# Nanobody substitutions against a bacterial multi-ubiquitin domain-containing protein

The target is a bacterial multi-ubiquitin domain-containing protein, possibly just one domain of it.

Target sequence: MEREKDQQHDDHGKENVTITIDDNPWTVHRGHHTVAELKTLAGVPLAYDLDRVIDGKFEPLPDDGGVTIKGGEIFISHVKDGSSS

Starting nanobody, numbered sequentially along the chain: QVQLVESGGGLVQTGDSLRLSCAASGRSLSDYTTGWFRQAPGKERELVAAITGKLGIAYYADFAKGRFTISRDNAKNMLYLRMSSLKPEDTAVYYCAARPSFSIAKSPDEYDYWGQGTQVTVSS

The predicted pose of the binder on its target:
Amino acid sequence: MEREKDQQHDDHGKENVTITIDDNPWTVHRGHHTVAELKTLAGVPLAYDLDRVIDGKFEPLPDDGGVTIKGGEIFISHVKDGSSS
Amino acid sequence: QVQLVESGGGLVQTGDSLRLSCAASGRSLSDYTTGWFRQAPGKERELVAAITGKLGIAYYADFAKGRFTISRDNAKNMLYLRMSSLKPEDTAVYYCAARPSFSIAKSPDEYDYWGQGTQVTVSS
Repeated sequence: MEREKDQQHDDHGKENVTITIDDNPWTVHRGHHTVAELKTLAGVPLAYDLDRVIDGKFEPLPDDGGVTIKGGEIFISHVKDGSSS
Repeated sequence: QVQLVESGGGLVQTGDSLRLSCAASGRSLSDYTTGWFRQAPGKERELVAAITGKLGIAYYADFAKGRFTISRDNAKNMLYLRMSSLKPEDTAVYYCAARPSFSIAKSPDEYDYWGQGTQVTVSS
């Protein structure tokens, strides 16, 4: 079987990669993920903010946005510090 | 459960540097996000900096950026705050705190474990 089976085969199948969310590794598919999906995966409450960490700098991700995953991305969540405190 | 003890506070002059230490026991700091808070008289306790337990991802309050450095030594189970270019408005009791999550939190209410605090006084 040429490459047709490879979409479902372990050596070609899911195109899984590893990312880090809140200091823990997570396995996800390469490609587009919503921010909400990443939060749910890592057990991050949806009310928290999610930032991408690049060279020690925090880049905010919109709550209703997405990110294209290529592998090795690092994310950190922040408890939202609302004006009510 | 983790116990935290601060040390290194004191009276210093404007422009001085000071390093605060926080000794942790009972549990490894690698299991927590830890940080430094400060509280001036009559004011709310506020986050200075936080650092995640495994990767050491550091977050700083705006007033601390460029002047303060949070760090940790997991082998010694120590958390540090190096403060430079100190100003009178940095005068406060500084607290070491820990939360059993790797998310960053700015509110004191999100931190479960606290030290007793160490006084830093910066004279003009």

Every structure and outcome here is a computer prediction, and none is a laboratory measurement.

## L to V at position 55, F to E at position 102

This mutant ranks far worse than the starting design, the current template. In the template, L55 in CDR2 rests against target T20 and D23, and F102 in CDR3 covers target D22 and D23. The mutant cannot be placed reliably. Glutamate may be repelled by the two aspartates, but the substitutions are not tested separately.

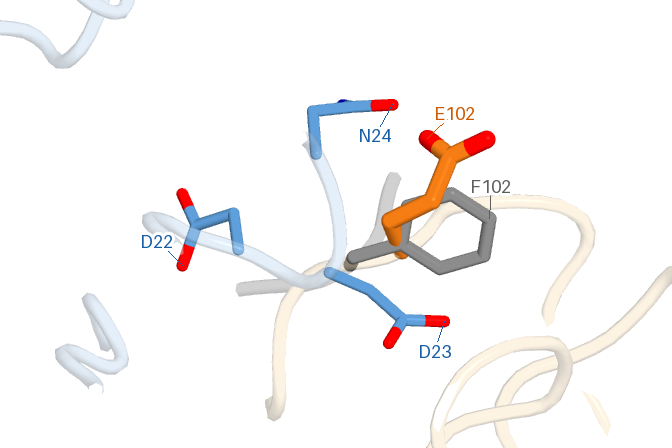
F to E at position 102 near target D22, D23 and N24, with the old side chain gray, the new one orange and target residues blue. These views use one predicted model apiece and draw its polar contacts as dashes; the description keeps to bonds found in a majority of the models.

## T to H at position 52

This single substitution ranks far worse. The template's T52, in CDR2, touches and hydrogen bonds to target D23, whereas histidine leaves the binding mode uncertain. The ring probably needs more room than this site offers.

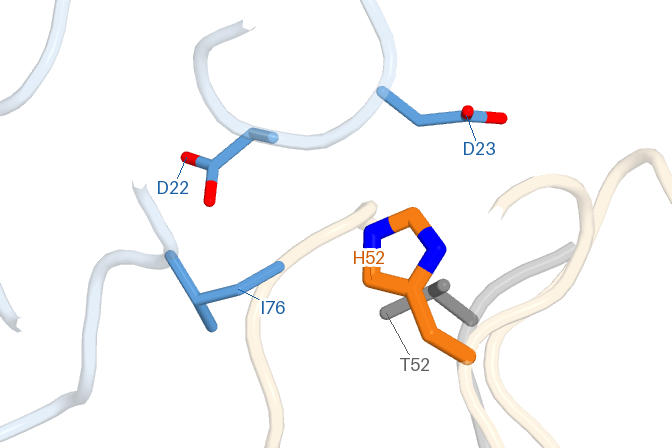
T to H at position 52, with target D22, D23 and I76.

## E to M at position 110

The ranking hardly moves, so the template keeps E110. Both side chains lie against target V79, suggesting that this CDR3 contact does not depend on charge.

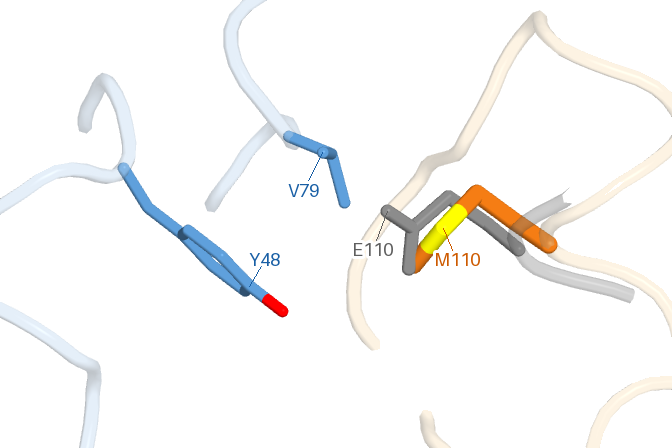
E to M at position 110, with target Y48 and V79.

## L to F at position 55

Phenylalanine ranks worse. Like leucine, it meets target T20 and D23 and keeps a backbone hydrogen bond to D23. The contacts do not explain the drop, though a rigid ring may fit less well.

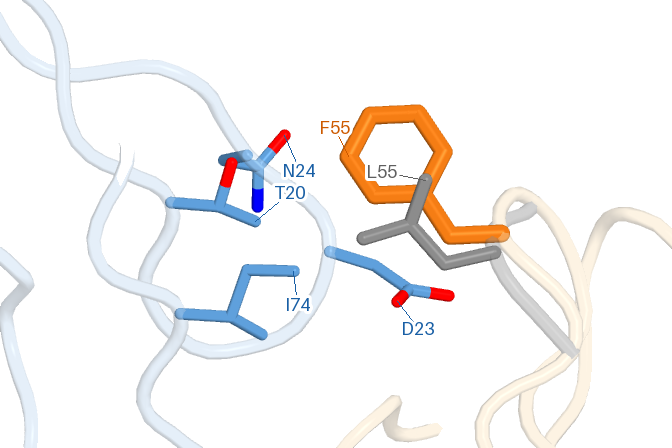
L to F at position 55, beside target T20, D23, N24 and I74.

## A to L at position 58

The mutant ranks better and becomes the template. In CDR2, alanine and leucine alike only graze target F58. Meanwhile, binder T52 loses its contacts with target D23, and binder G53 loses its backbone hydrogen bond to the same residue. Nothing in these contacts accounts for the gain.

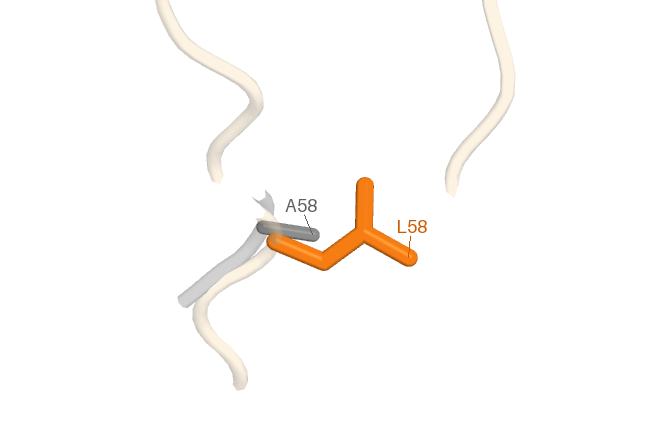
A to L at position 58, with no target residue close enough to draw.

## Y to E at position 59, I to L at position 104

Together these rank better, and both are carried forward. E59 in CDR2 retains tyrosine's contact with target F58 and adds a hydrogen bond to target H78, a natural partner for a carboxylate. L104 in CDR3, like isoleucine, nestles against target F58, I76 and H78, while its backbone pairs with the backbone of target S77 and V79.

Binder T52 and G53 also recover their hydrogen bonds to target D23, and binder K54 gains side contact with it. Neither substitution can be credited alone.

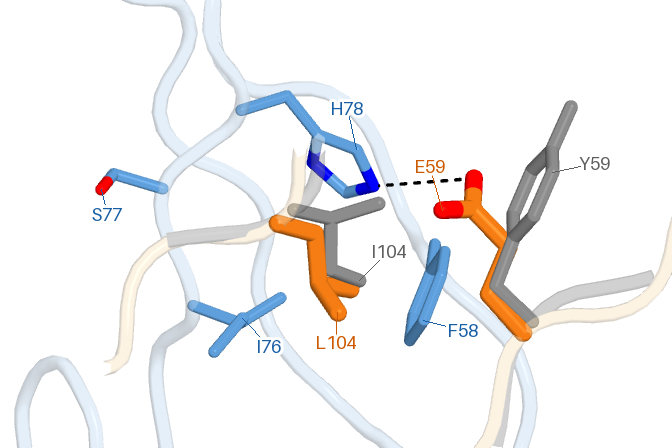
I to L at position 104 and Y to E at position 59, with target F58, I76, S77 and H78.

## T to I at position 33, F to G at position 102, K to R at position 106

The triple mutant ranks better and takes over as the template. Position 33, in CDR1, has no lasting target contact before or after. G102 gives up phenylalanine's cover of target D22 and D23, only brushing D22 and I76.

In CDR3, K106 scarcely reaches target D81, but R106 forms a salt bridge with it and also leans on and hydrogen bonds to target H78. Binder S103 gains a hydrogen bond to target S77 and contact with H78. Arginine's long reach and multiple donors plausibly help, although its share is not isolated.

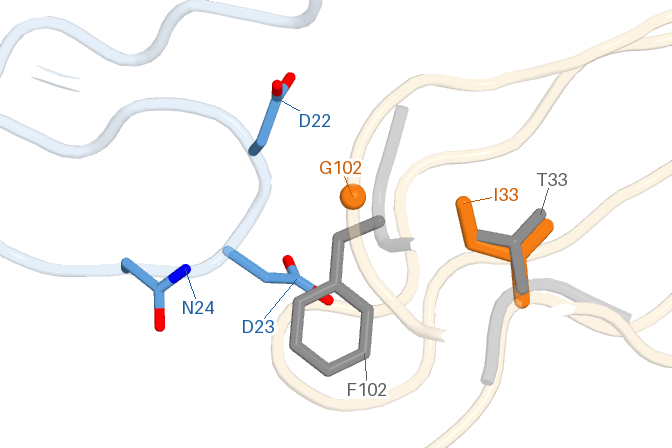
F to G at position 102 and T to I at position 33, with target D22, D23 and N24.

## T to D at position 52, K to H at position 54, S to T at position 103

This combination ranks far worse, with no dependable pose. In the template, T52 and the K54 backbone hydrogen bond to target D23, and S103 sits against target Y48, S77 and H78. Aspartate may repel D23 and threonine may crowd the serine's site, but the causes cannot be separated.

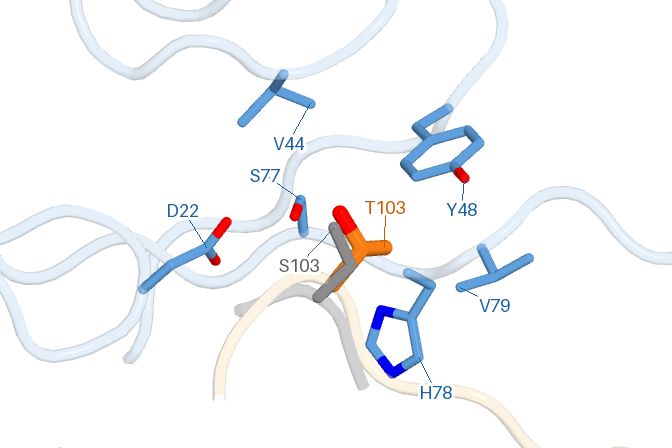
S to T at position 103, overlaid on the template's pose, with target D22, Y48, S77 and H78.

## L to R at position 55, G to T at position 102, S to H at position 103

The result ranks far worse. R55 loses the contact that leucine now makes with target I74, and T102 only skims target D22. H103 hydrogen bonds to target D22 and S77 and touches V44 and Y48, but leaves H78. An extra hydrogen bond evidently does not guarantee a better design.

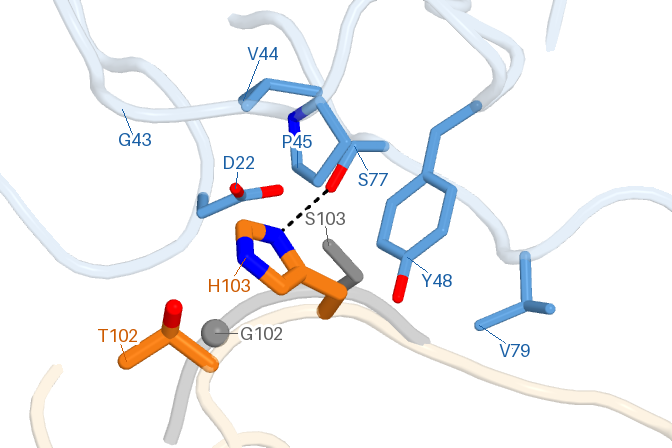
S to H at position 103 and G to T at position 102, with target D22, V44, Y48 and S77.

## G to T at position 53, S to N at position 103

The pair ranks far worse, and its placement is unresolved. Binder G53 ordinarily offers a backbone hydrogen bond to target D23, and S103 bonds to target S77. Larger side chains could disturb either close approach.

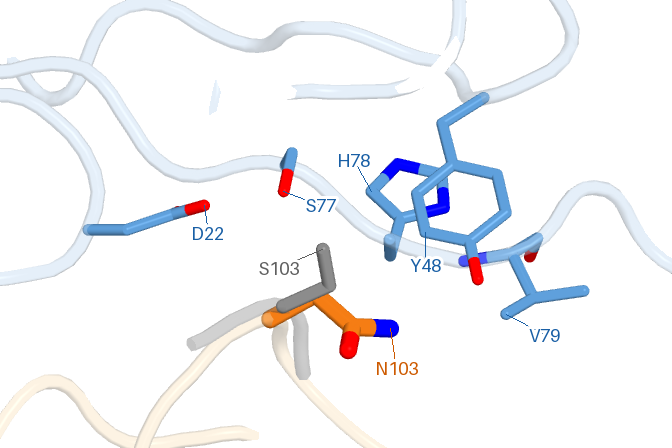
S to N at position 103, with target D22, Y48, S77 and H78.

## L to F at position 104

The mutant ranks worse than the template. F104 preserves leucine's contacts with target F58, I76 and H78 and both backbone hydrogen bonds. With the partners unchanged, a poorer shape match is only a guess.

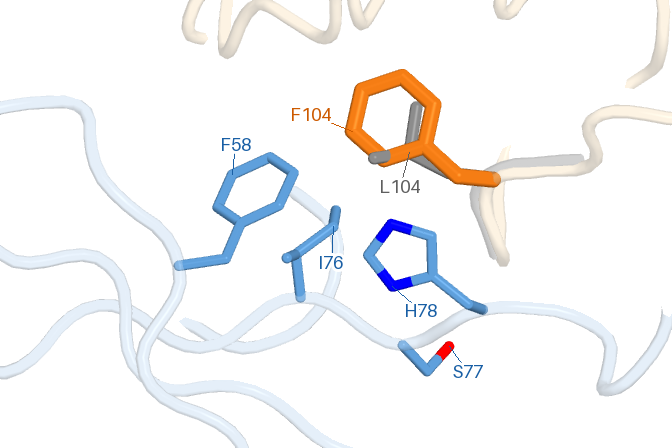
L to F at position 104, beside target F58, I76, S77 and H78.

## G to S at position 102, R to G at position 106

These substitutions rank far worse and yield no trustworthy pose. Glycine has no side chain to replace R106's links to target H78 and D81. That is a likely cost, though serine at 102, near target D22, may contribute.

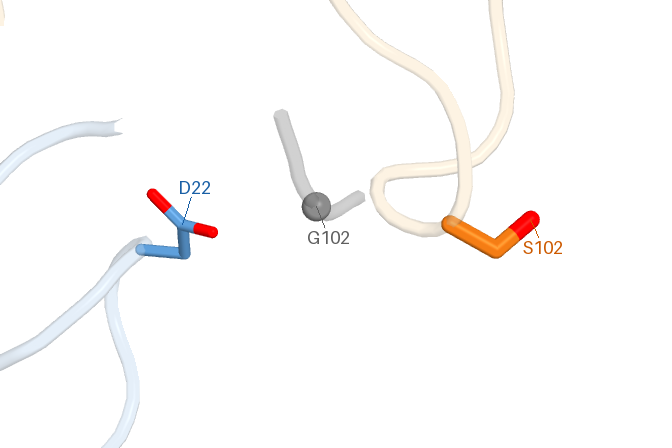
G to S at position 102, overlaid on the template's pose, with target D22.

## L to Y at position 55

Tyrosine ranks worse. It keeps leucine's contacts with target T20 and D23 but trades I74 for N24, while binder I57 picks up I74 and binder E59 rests against target H78. As with phenylalanine, a ring seems less suitable here than leucine.

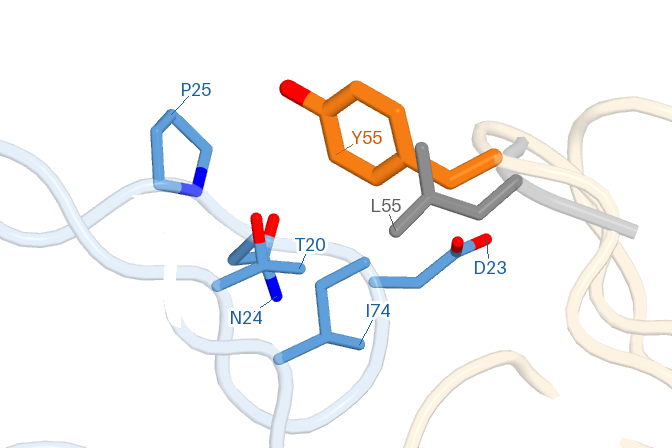
L to Y at position 55, with target T20, D23, N24 and I74.

## S to Q at position 103

On its own, glutamine ranks far worse. It still touches target Y48 and S77 but loses serine's hydrogen bond to S77 and contact with H78. Every larger residue tried here appears in a poorly ranked mutant, suggesting that serine's small size matters.

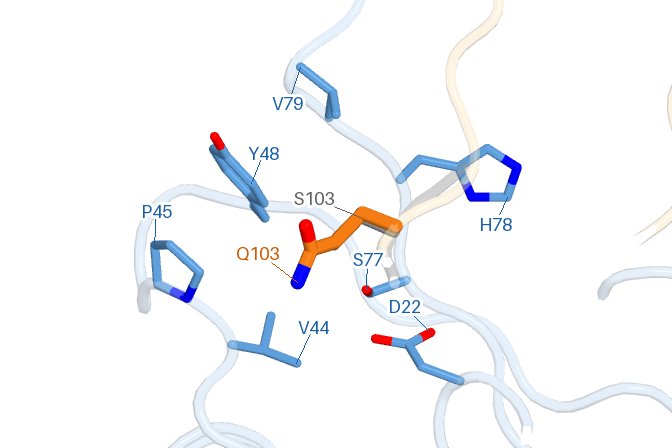
S to Q at position 103, with target Y48, S77, H78 and V79.

## L to H at position 55, E to W at position 59, E to S at position 110

The three together rank far worse. H55 adds a hydrogen bond to target D23 but no longer lies against D23 or I74. W59 keeps target F58 without the hydrogen bond to H78, and S110 lets go of target V79. Binder T52, S103 and A105 also lose links to target D23, H78 and V79, respectively, so the losses span both loops.

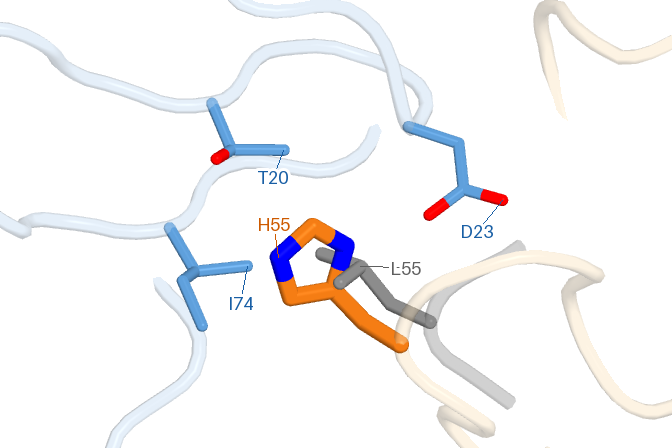
L to H at position 55, with target T20, D23 and I74.

## L to H at position 104

With histidine, the design ranks far worse. The backbone pairing survives, but leucine's contact with target F58 is gone. Binder S103 also loses contact with target H78, while E59 gains it. A polar ring probably suits the hydrophobic surface of target F58 and I76 poorly.

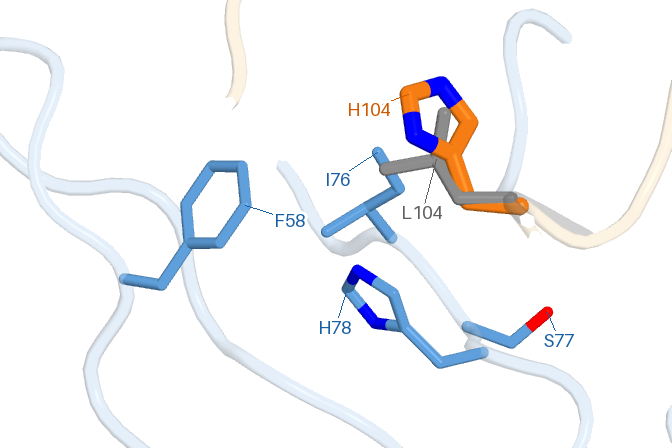
L to H at position 104, with target F58, I76, S77 and H78.

## L to V at position 55, S to N at position 103

This double mutant ranks far worse. V55 still reaches target T20 and I74 but holds D23 only through its backbone. N103 loses serine's hydrogen bond to target S77 and contact with H78. Binder E59 and L104 also lose their links to H78, and L104 its backbone bond to target V79. New contacts from binder I57 to target I74 and binder S101 to target D23 apparently do not compensate.

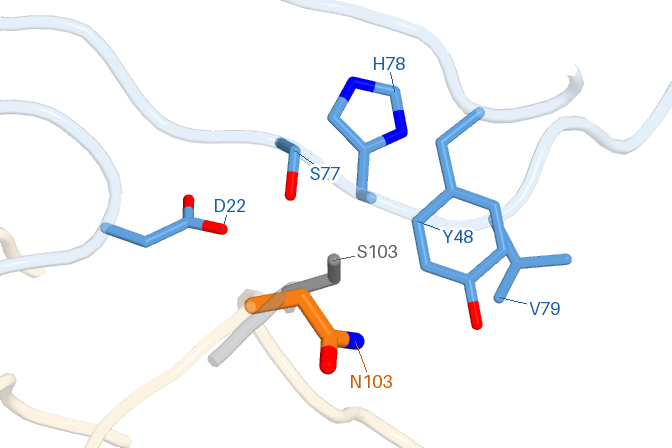
S to N at position 103, near target Y48, S77, H78 and V79.

## G to Y at position 53, G to S at position 102, L to A at position 104

The mutant ranks far worse, with no convincing docking. Tyrosine adds bulk where the binder's backbone meets target D23, serine replaces a glycine near target D22, and alanine removes most of the side chain facing target F58 and I76. Any of these could be responsible.

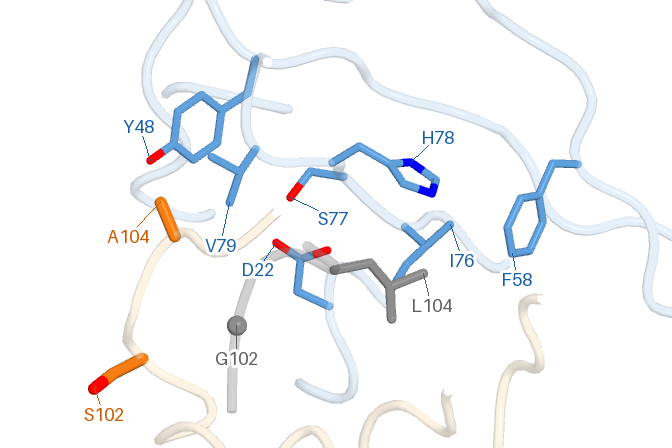
L to A at position 104 and G to S at position 102, overlaid on the template's pose, with target D22, F58, I76 and H78.

## T to Q at position 52, L to Y at position 58, G to N at position 102

This set ranks far worse, and the pose is indeterminate. Positions 58 and 102 touch the target only lightly in the template, whereas T52 hydrogen bonds to target D23. Replacing that threonine is a plausible cause, in line with the histidine mutant, but is not isolated here.

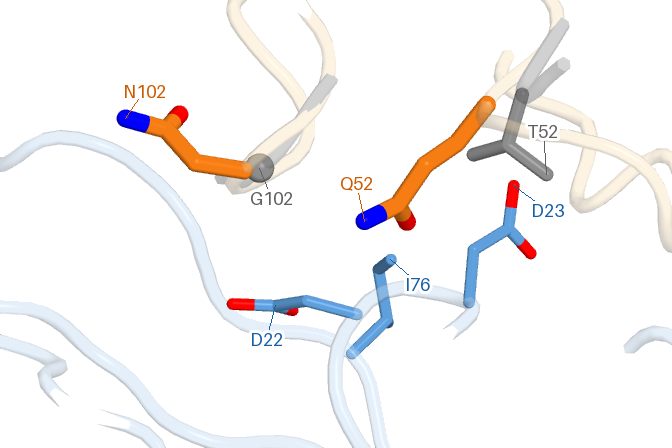
T to Q at position 52 and G to N at position 102, overlaid on the template's pose, with target D22, D23 and I76.

## The final design and what the target favors

The best design carries I33, L58, E59, G102, L104 and R106. It ranks far better than the start, and its interface is predicted with confidence.

Final sequence: QVQLVESGGGLVQTGDSLRLSCAASGRSLSDYITGWFRQAPGKERELVAAITGKLGILEYADFAKGRFTISRDNAKNMLYLRMSSLKPEDTAVYYCAARPSGSLARSPDEYDYWGQGTQVTVSS

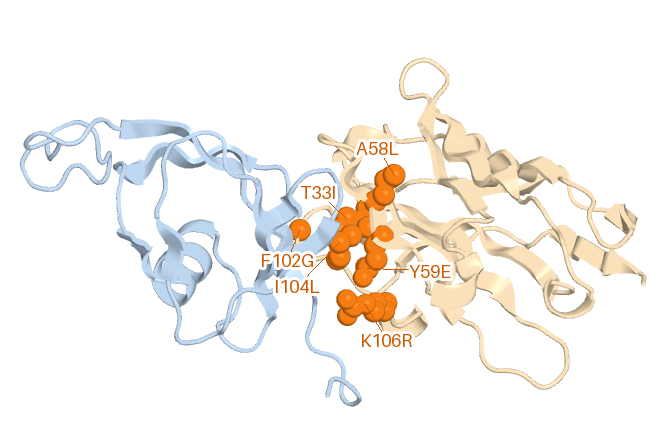
The final complex, with the target pale blue, the binder pale orange and side chains that differ from the start as orange spheres.

The predictions favor two anchors. In CDR2, binder T52 and the backbone of G53, K54 and L55 hydrogen bond to target D23, with leucine at 55 also covering target T20 and I74. In CDR3, a small serine at 103 bonds to target S77, while an aliphatic residue at 104 meets target F58 and I76 and pairs its backbone with S77 and V79.

Around these anchors, binder I57 supplies hydrophobic contact with target V53, F58 and I76. Glutamate at 59 and arginine at 106 engage target H78, and the arginine also reaches D81, though both arrive alongside other substitutions. Leucine at 58 helps for unclear reasons, and position 110 accepts glutamate or methionine against target V79.

The predictions argue against enlarging position 52 or 103 and against rings at 55 or 104. Replacing the binder's glycines at 53 and 102 also looks unfavorable, but that evidence comes only from combined substitutions.